Researcher: The target is Fe-S metabolism associated SufE from Cytophagales: MTINETQDEIIEEFDLFDDQLDKTQYIIDLGKKLPPRPESFHTDDKLIQGCQSKVWLDSELQGDTVHFEADAEPTAQISRGLVSLLIRVLSDQKADAVANADLYFIDRIGLSNLVTSRRAGGMASMIQRMKTFAKNSLLSDA

The starting nanobody is: QVQLQESGGGLVQAGGSLRLSCAASGSSDGVLRAGWYRQAPGKQREFVAISVGSKTKYAGSVKGRFTISRDNAKNTVYLQMNSLEPEDTAVYYCNVRFVNGRYWGQGTQVTVSA

Predicted starting complex, target first:
């Protein structure tokens, strides 16, 4: 599935929920399904700066596609859901598609009304890190 | 590798019932989204039903007659089809979203005779 097809799927899912509380609970439920990682995953180089809670992101180039994995501390229910959505959209996609992605699902599901300004900043940091990895993967060091 | 196996299709007379099953194998991840779609000969594939968390949605033509449900412990999705009409004749496909991807079954034939 393409990035846009996945975003449209997410928009359709969030449209099933009538209010902000139900949508927030759905984000938490999605985070519960993110596979937990062993303690060896929780290194400082994977830790995302600017997140309210601890979130670790690992990025790997596999041919011309990027693969993302993440974990979050146990109390970070909403942040775990947010990174889960970003991985669903961006993981296992071509690096140029990730680098140039327009993540319109964020506005369409009304995420600015669902999370605090600090958590919105954390999500922006997650996105920037994923896109920066993809951009660097396209550029040679030469 | 995740695989989906549909079952429960067949030939039934109008007014009858069938229960379709879609069993997933190859993943321990939970089902995020489950759906049923159908395609009649010479037509485009069309939406029938979806289940997301505690929410369901149905195509207008099947609302009140069909019920989607899930057994998350068995990673199995069901479609109970009641009051079947000849217009329900189609190949029925399940579609399931896991954390690791979205998958289609190969389809099961439902034929409703007058």
């Amino acid at each position: 599935m393409t990035i846009n097809e996945t975003q449209d799927e997410i928009i359709e899912e969030f449209d099933l929920f009538d209010d902000q509380l139900d949508k927030t609970q759905y984000i938490i439920d999605l985070g519960k399904k993110l596979p937990p990682r062993p303690e060896s995953f929780h290194t400082d180089d994977k830790l995302i700066q600017g997140c309210q809670s601890k979130v670790w992101l690992d990025s790997e180039l596999q041919g011309d596609t990027v693969h993302f994995e993440a974990d979050a501390e146990p109390t970070a229910q909403i942040s775990r859901g947010l990174v889960s959505l970003l991985i669903r959209v961006l993981s296992d996609q071509k690096a140029d598609a990730v680098a140039n992605a327009d993540l319109y699902f964020i506005d369409r599901i009304g995420l600015s009304n669902l999370v605090t300004s600090r958590r919105a900043g954390g999500m922006a940091s997650m996105i920037q890190r994923m896109k920066t990895f993809a951009k660097n993967s396209l550029l040679s060091d030469a | 590798q995740v695989q989906l196996q549909e079952s429960g299709g067949g030939l039934v007379q109008a007014g009858g019932s069938l229960r379709l099953s879609c069993a997933a194998s190859g993943s321990s991840d939970g089902v995020l989204r489950a759906g049923w779609y159908r395609q009649a000969p010479g037509k485009q594939r069309e939406f029938v039903a979806i289940s997301v968390g505690s929410k369901t949605k149905y195509a207008g033509s099947v609302k009140g007659r069909f019920t989607i449900s899930r057994d998350n412990a068995k990673n199995t999705v069901y479609l109970q089809m009641n009051s079947l009409e000849p217009e329900d004749t189609a190949v029925y496909y399940c579609n399931v979203r896991f954390v690791n991807g979205r998958y289609w079954g190969q389809g099961t034939q439902v034929t409703v005779s007058a």

How does it sit?

Modeller: Every structure and binding effect here is a prediction, presumably reasonable but never measured. Numbering runs sequentially along each chain, without an antibody scheme. In CDR1, binder L32 rests on target L30 and K33, while binder R33 forms salt bridges with target E12 and E13. In CDR2, V52 nestles among target E13, L16, F17 and Y26. In CDR3, R97 and R102 pair with target E9.

Researcher: What does L32E do to the binder?

Modeller: It is computed to be unfavorable. Leucine covers target L30 and K33, whereas the glutamate variant has no reliable placement. A charge probably suits that greasy contact poorly, despite the nearby lysine.

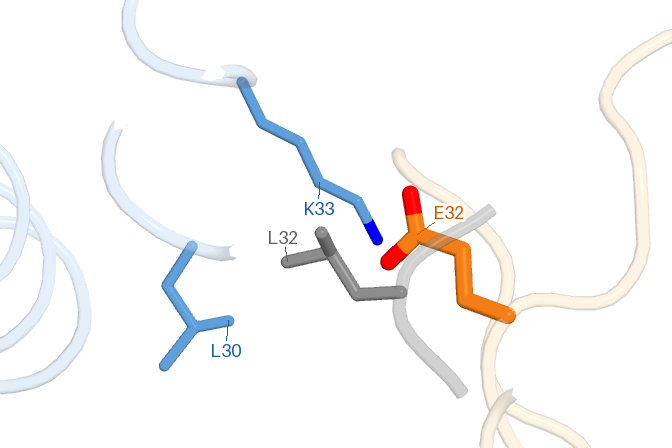
L32E beside target L30 and K33, with the old side chain gray, the new one orange and target residues blue. In every panel, a dashed line is a polar contact in that particular model; the discussion ignores those that don't recur across predictions.

Researcher: And K55Y, in CDR2?

Modeller: That gives a far poorer predicted binder. Lysine lies against target L16 and F17. A rigid ring may fit less easily than its flexible chain, but the new pose is too uncertain to tell.

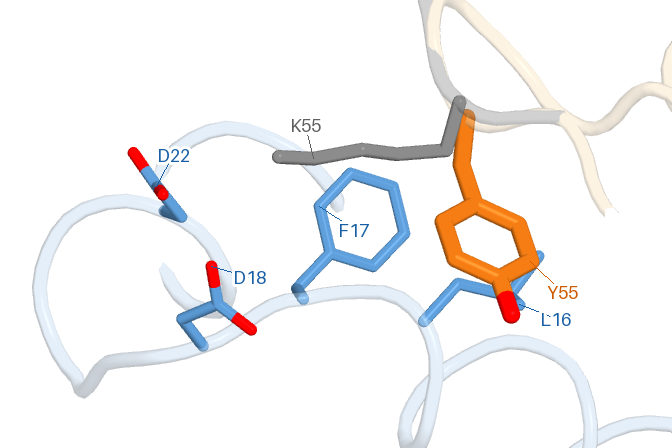
K55Y laid onto the earlier pose, with target L16, F17, D18 and D22.

Researcher: What about V31I, in CDR1?

Modeller: Predicted binding is essentially unchanged, so valine stays. Both residues make a backbone hydrogen bond to target K33, which needs no larger side chain. Binder K55 gains a salt bridge with target D22, without evident benefit.

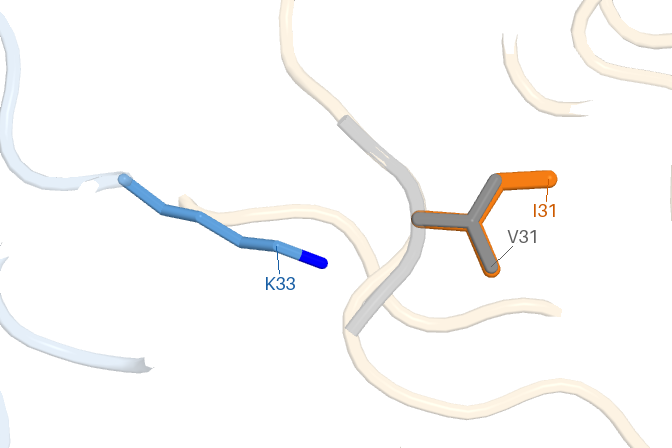
V31I beside target K33.

Researcher: How does G30R/L32M fare?

Modeller: The pair is computed to be unfavorable. Binder G30 only grazes target K33, while L32 leans on it and on target L30. With longer side chains at both positions, the pose is unresolved, and neither edit can be singled out.

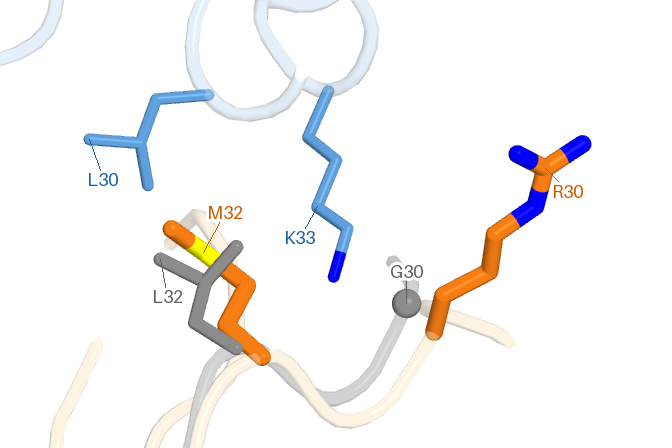
G30R/L32M with target L30 and K33.

Researcher: And V31A/K57L?

Modeller: It is a poorer predicted binder. Originally, binder V31 hydrogen-bonds to target K33 and binder K57 touches target L16. Alanine and leucine could in principle do likewise, but no dependable pose emerges to explain the decline.

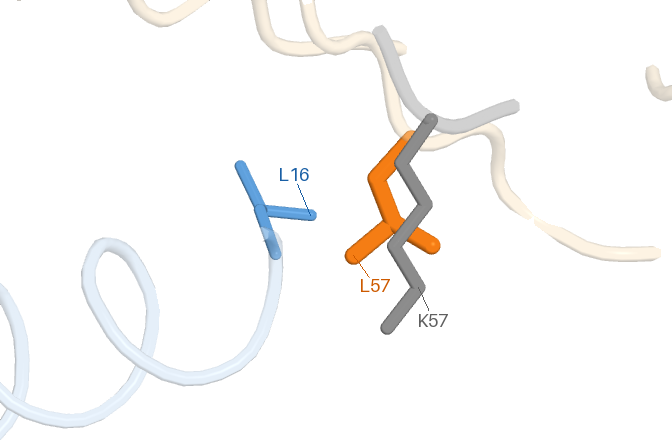
K57L beside target L16.

Researcher: What happens with V52T?

Modeller: It is computed to be strongly unfavorable, with no trustworthy pose. Threonine has nearly valine's shape but swaps a methyl for a hydroxyl, suggesting that the patch around target L16, F17 and Y26 dislikes a polar group here.

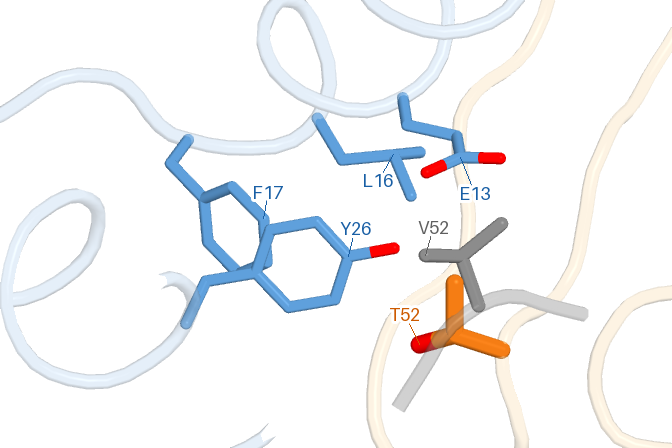
V52T among target E13, L16, F17 and Y26.

Researcher: And R33G/V99I, spanning CDR1 and CDR3?

Modeller: This variant is a poorer predicted binder and cannot be placed reliably. Glycine cannot replace arginine's salt bridges to target E12 and E13, a plausible cost. However, binder V99, which rests on target K33, changes too.

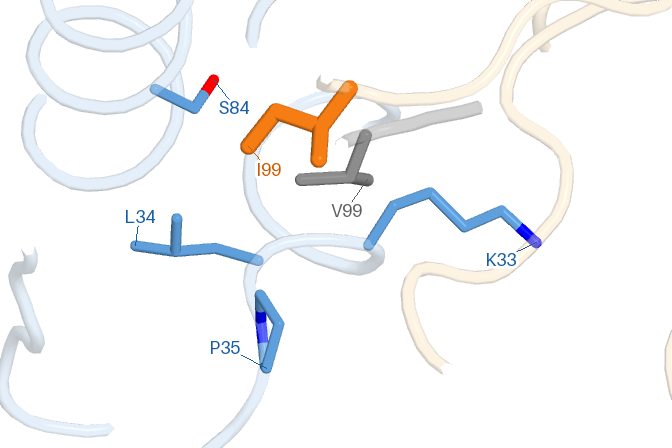
V99I with target K33, L34, P35 and S84.

Researcher: What about V52L/V99Q?

Modeller: Together they are computed to be unfavorable. Leucine might crowd valine's niche by target F17 and Y26, while glutamine adds polarity where binder V99 meets target K33. The uncertain pose leaves both explanations open.

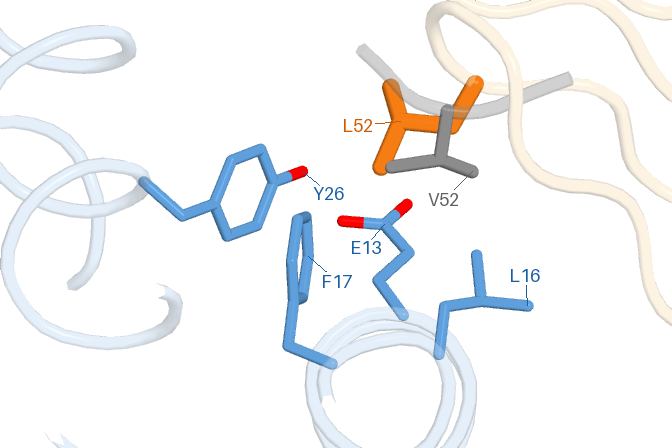
V52L among target E13, L16, F17 and Y26.

Researcher: How about S28T/V99I?

Modeller: It is a better predicted binder and becomes the current lead. Binder position 28 has no persistent contact either way. The larger residue 99 shifts its packing from target K33 to S84, although binder R70 now approaches the like-charged target K33. Neither edit is isolated, but the result hints that R33G was the earlier liability.

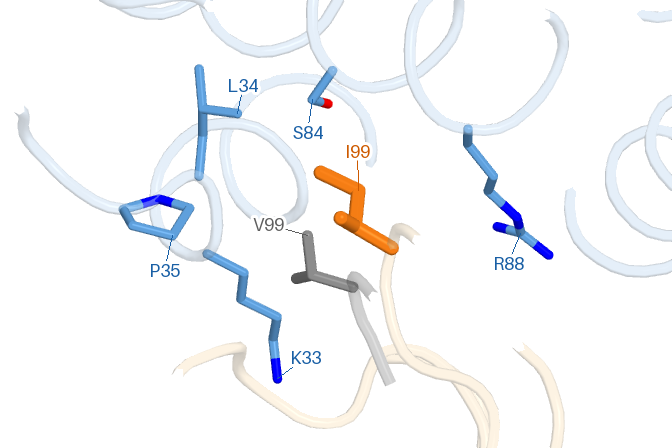
V99I with target K33, L34, P35, S84 and R88.

Researcher: What does V31E do on that background?

Modeller: It is computed to be unfavorable. The backbone hydrogen bond to target K33 disappears, and glutamate merely brushes that lysine instead of forming a salt bridge. Binder I99 also moves from target S84 to K33 and L34.

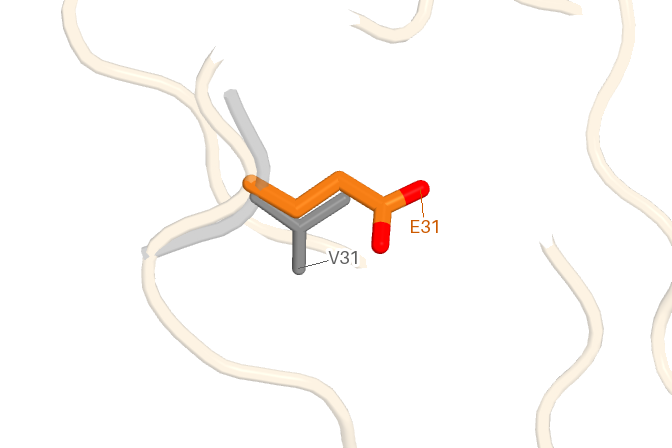
V31E, with no target residue close enough to draw.

Researcher: And R33L/G53Y?

Modeller: That is a far poorer predicted binder, in a shifted pose. Residue 33 trades its salt bridges for contact with target L16. In CDR2, where glycine skimmed target Y26, tyrosine meets target Q25 and hydrogen-bonds to target D29. Meanwhile, binder L32 leaves target L30, and binder V52 leaves target E13 and L16. The new contacts apparently cannot repay those losses.

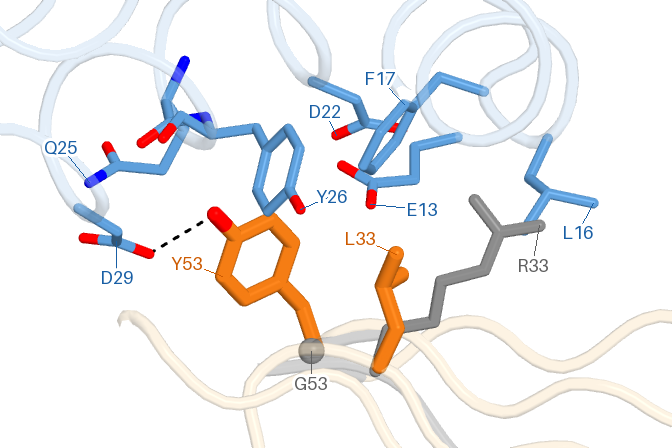
R33L/G53Y, with the old binder laid onto the new pose, near target E13, L16, Q25, Y26 and D29.

Researcher: What about L32I?

Modeller: It is computed to be favorable and joins the current lead. Isoleucine keeps target L30 but releases K33. Binder D29 gains contact with target P35, and binder I99 exchanges target S84 for L34. Branching nearer the backbone may seat the loop better while preserving hydrophobic contact.

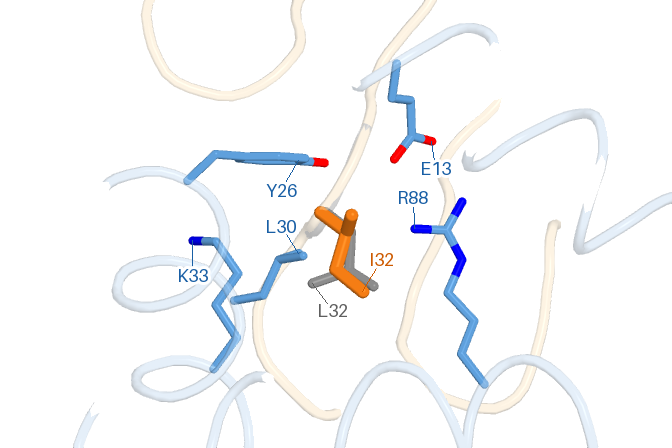
L32I with target E13, Y26, L30, K33 and R88.

Researcher: How does V52M/K55W fare?

Modeller: The variant is a far poorer predicted binder. Methionine retains valine's partners, while tryptophan leaves target L16 and spans F17, D22 and Q25. Binder R33 swaps its bridge to target E12 for one to E9, and binder V31 loses its hydrogen bond. Extra bulk in CDR2 may disturb CDR1, though either edit could be responsible.

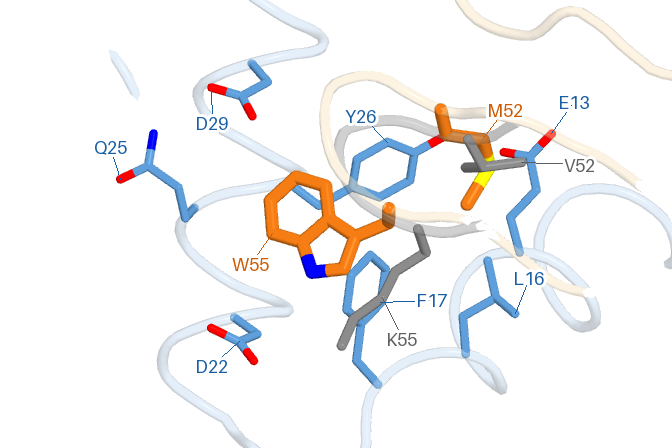
V52M/K55W with target E13, L16, F17, D22, Q25 and Y26.

Researcher: And A34T, in CDR1?

Modeller: It is computed to be favorable and is carried forward. Neither residue consistently touches the target. Binder I32 picks up target K33, but the binder loses D29's contact with target P35, V31's hydrogen bond and R33's packing against target E13. These contacts do not explain the gain.

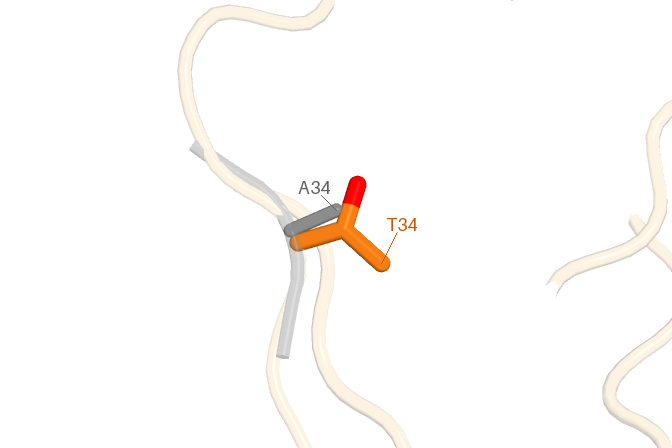
A34T, with no target residue within drawing range.

Researcher: What does N100Y do in CDR3?

Modeller: It yields a better predicted binder and is kept. Asparagine hardly reaches target I87 and S91. Tyrosine lies against both, plus target P35 and H67, and hydrogen-bonds to the backbone of target F68. Its ring seems to cover unused surface while offering a polar anchor. Binder I32 also gains packing against target R88, and binder R97 against target E9.

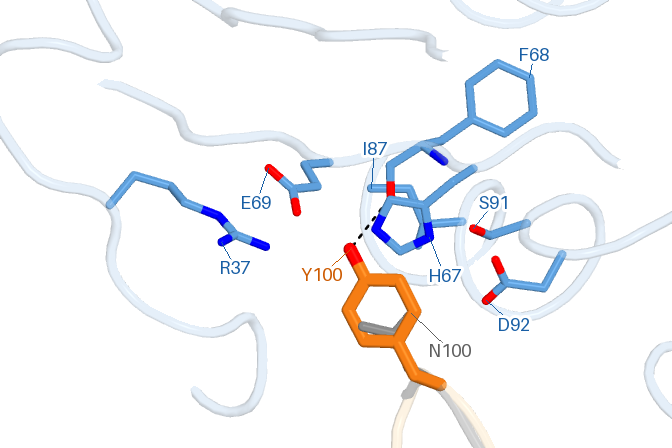
N100Y with target H67, F68, I87 and S91.

Researcher: Which design comes out best overall?

Modeller: S28T/L32I/A34T/V99I/N100Y, a far better predicted binder than the start, with a confidently modelled interface: QVQLQESGGGLVQAGGSLRLSCAASGSTDGVIRTGWYRQAPGKQREFVAISVGSKTKYAGSVKGRFTISRDNAKNTVYLQMNSLEPEDTAVYYCNVRFIYGRYWGQGTQVTVSA

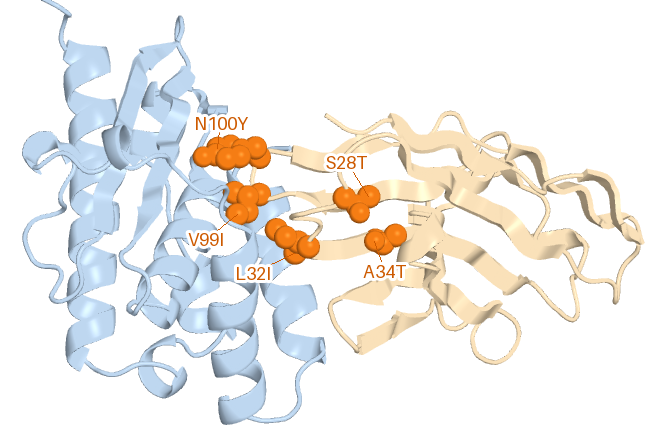
The final complex, with the target pale blue, the binder pale orange and side chains that differ from the start as orange spheres.

Researcher: So what does this target want?

Modeller: The predictions favor compact hydrophobic side chains at the center: binder I32 against target L30, and binder V52 against target L16, F17 and Y26. Alongside, positively charged binder R33, K57 and R97 meet the acidic target helix carrying E9, E12 and E13. In CDR3, they favor tyrosine at 100, reaching target I87 and the F68 backbone, beside a hydrophobic I99. Threonine at 34 appears to help indirectly.

They argue against glutamate at binder 31 or 32, a hydroxyl at 52 and aromatic replacements for K55. Enlarging V52 or removing R33 also looks risky, though that evidence comes only from paired edits.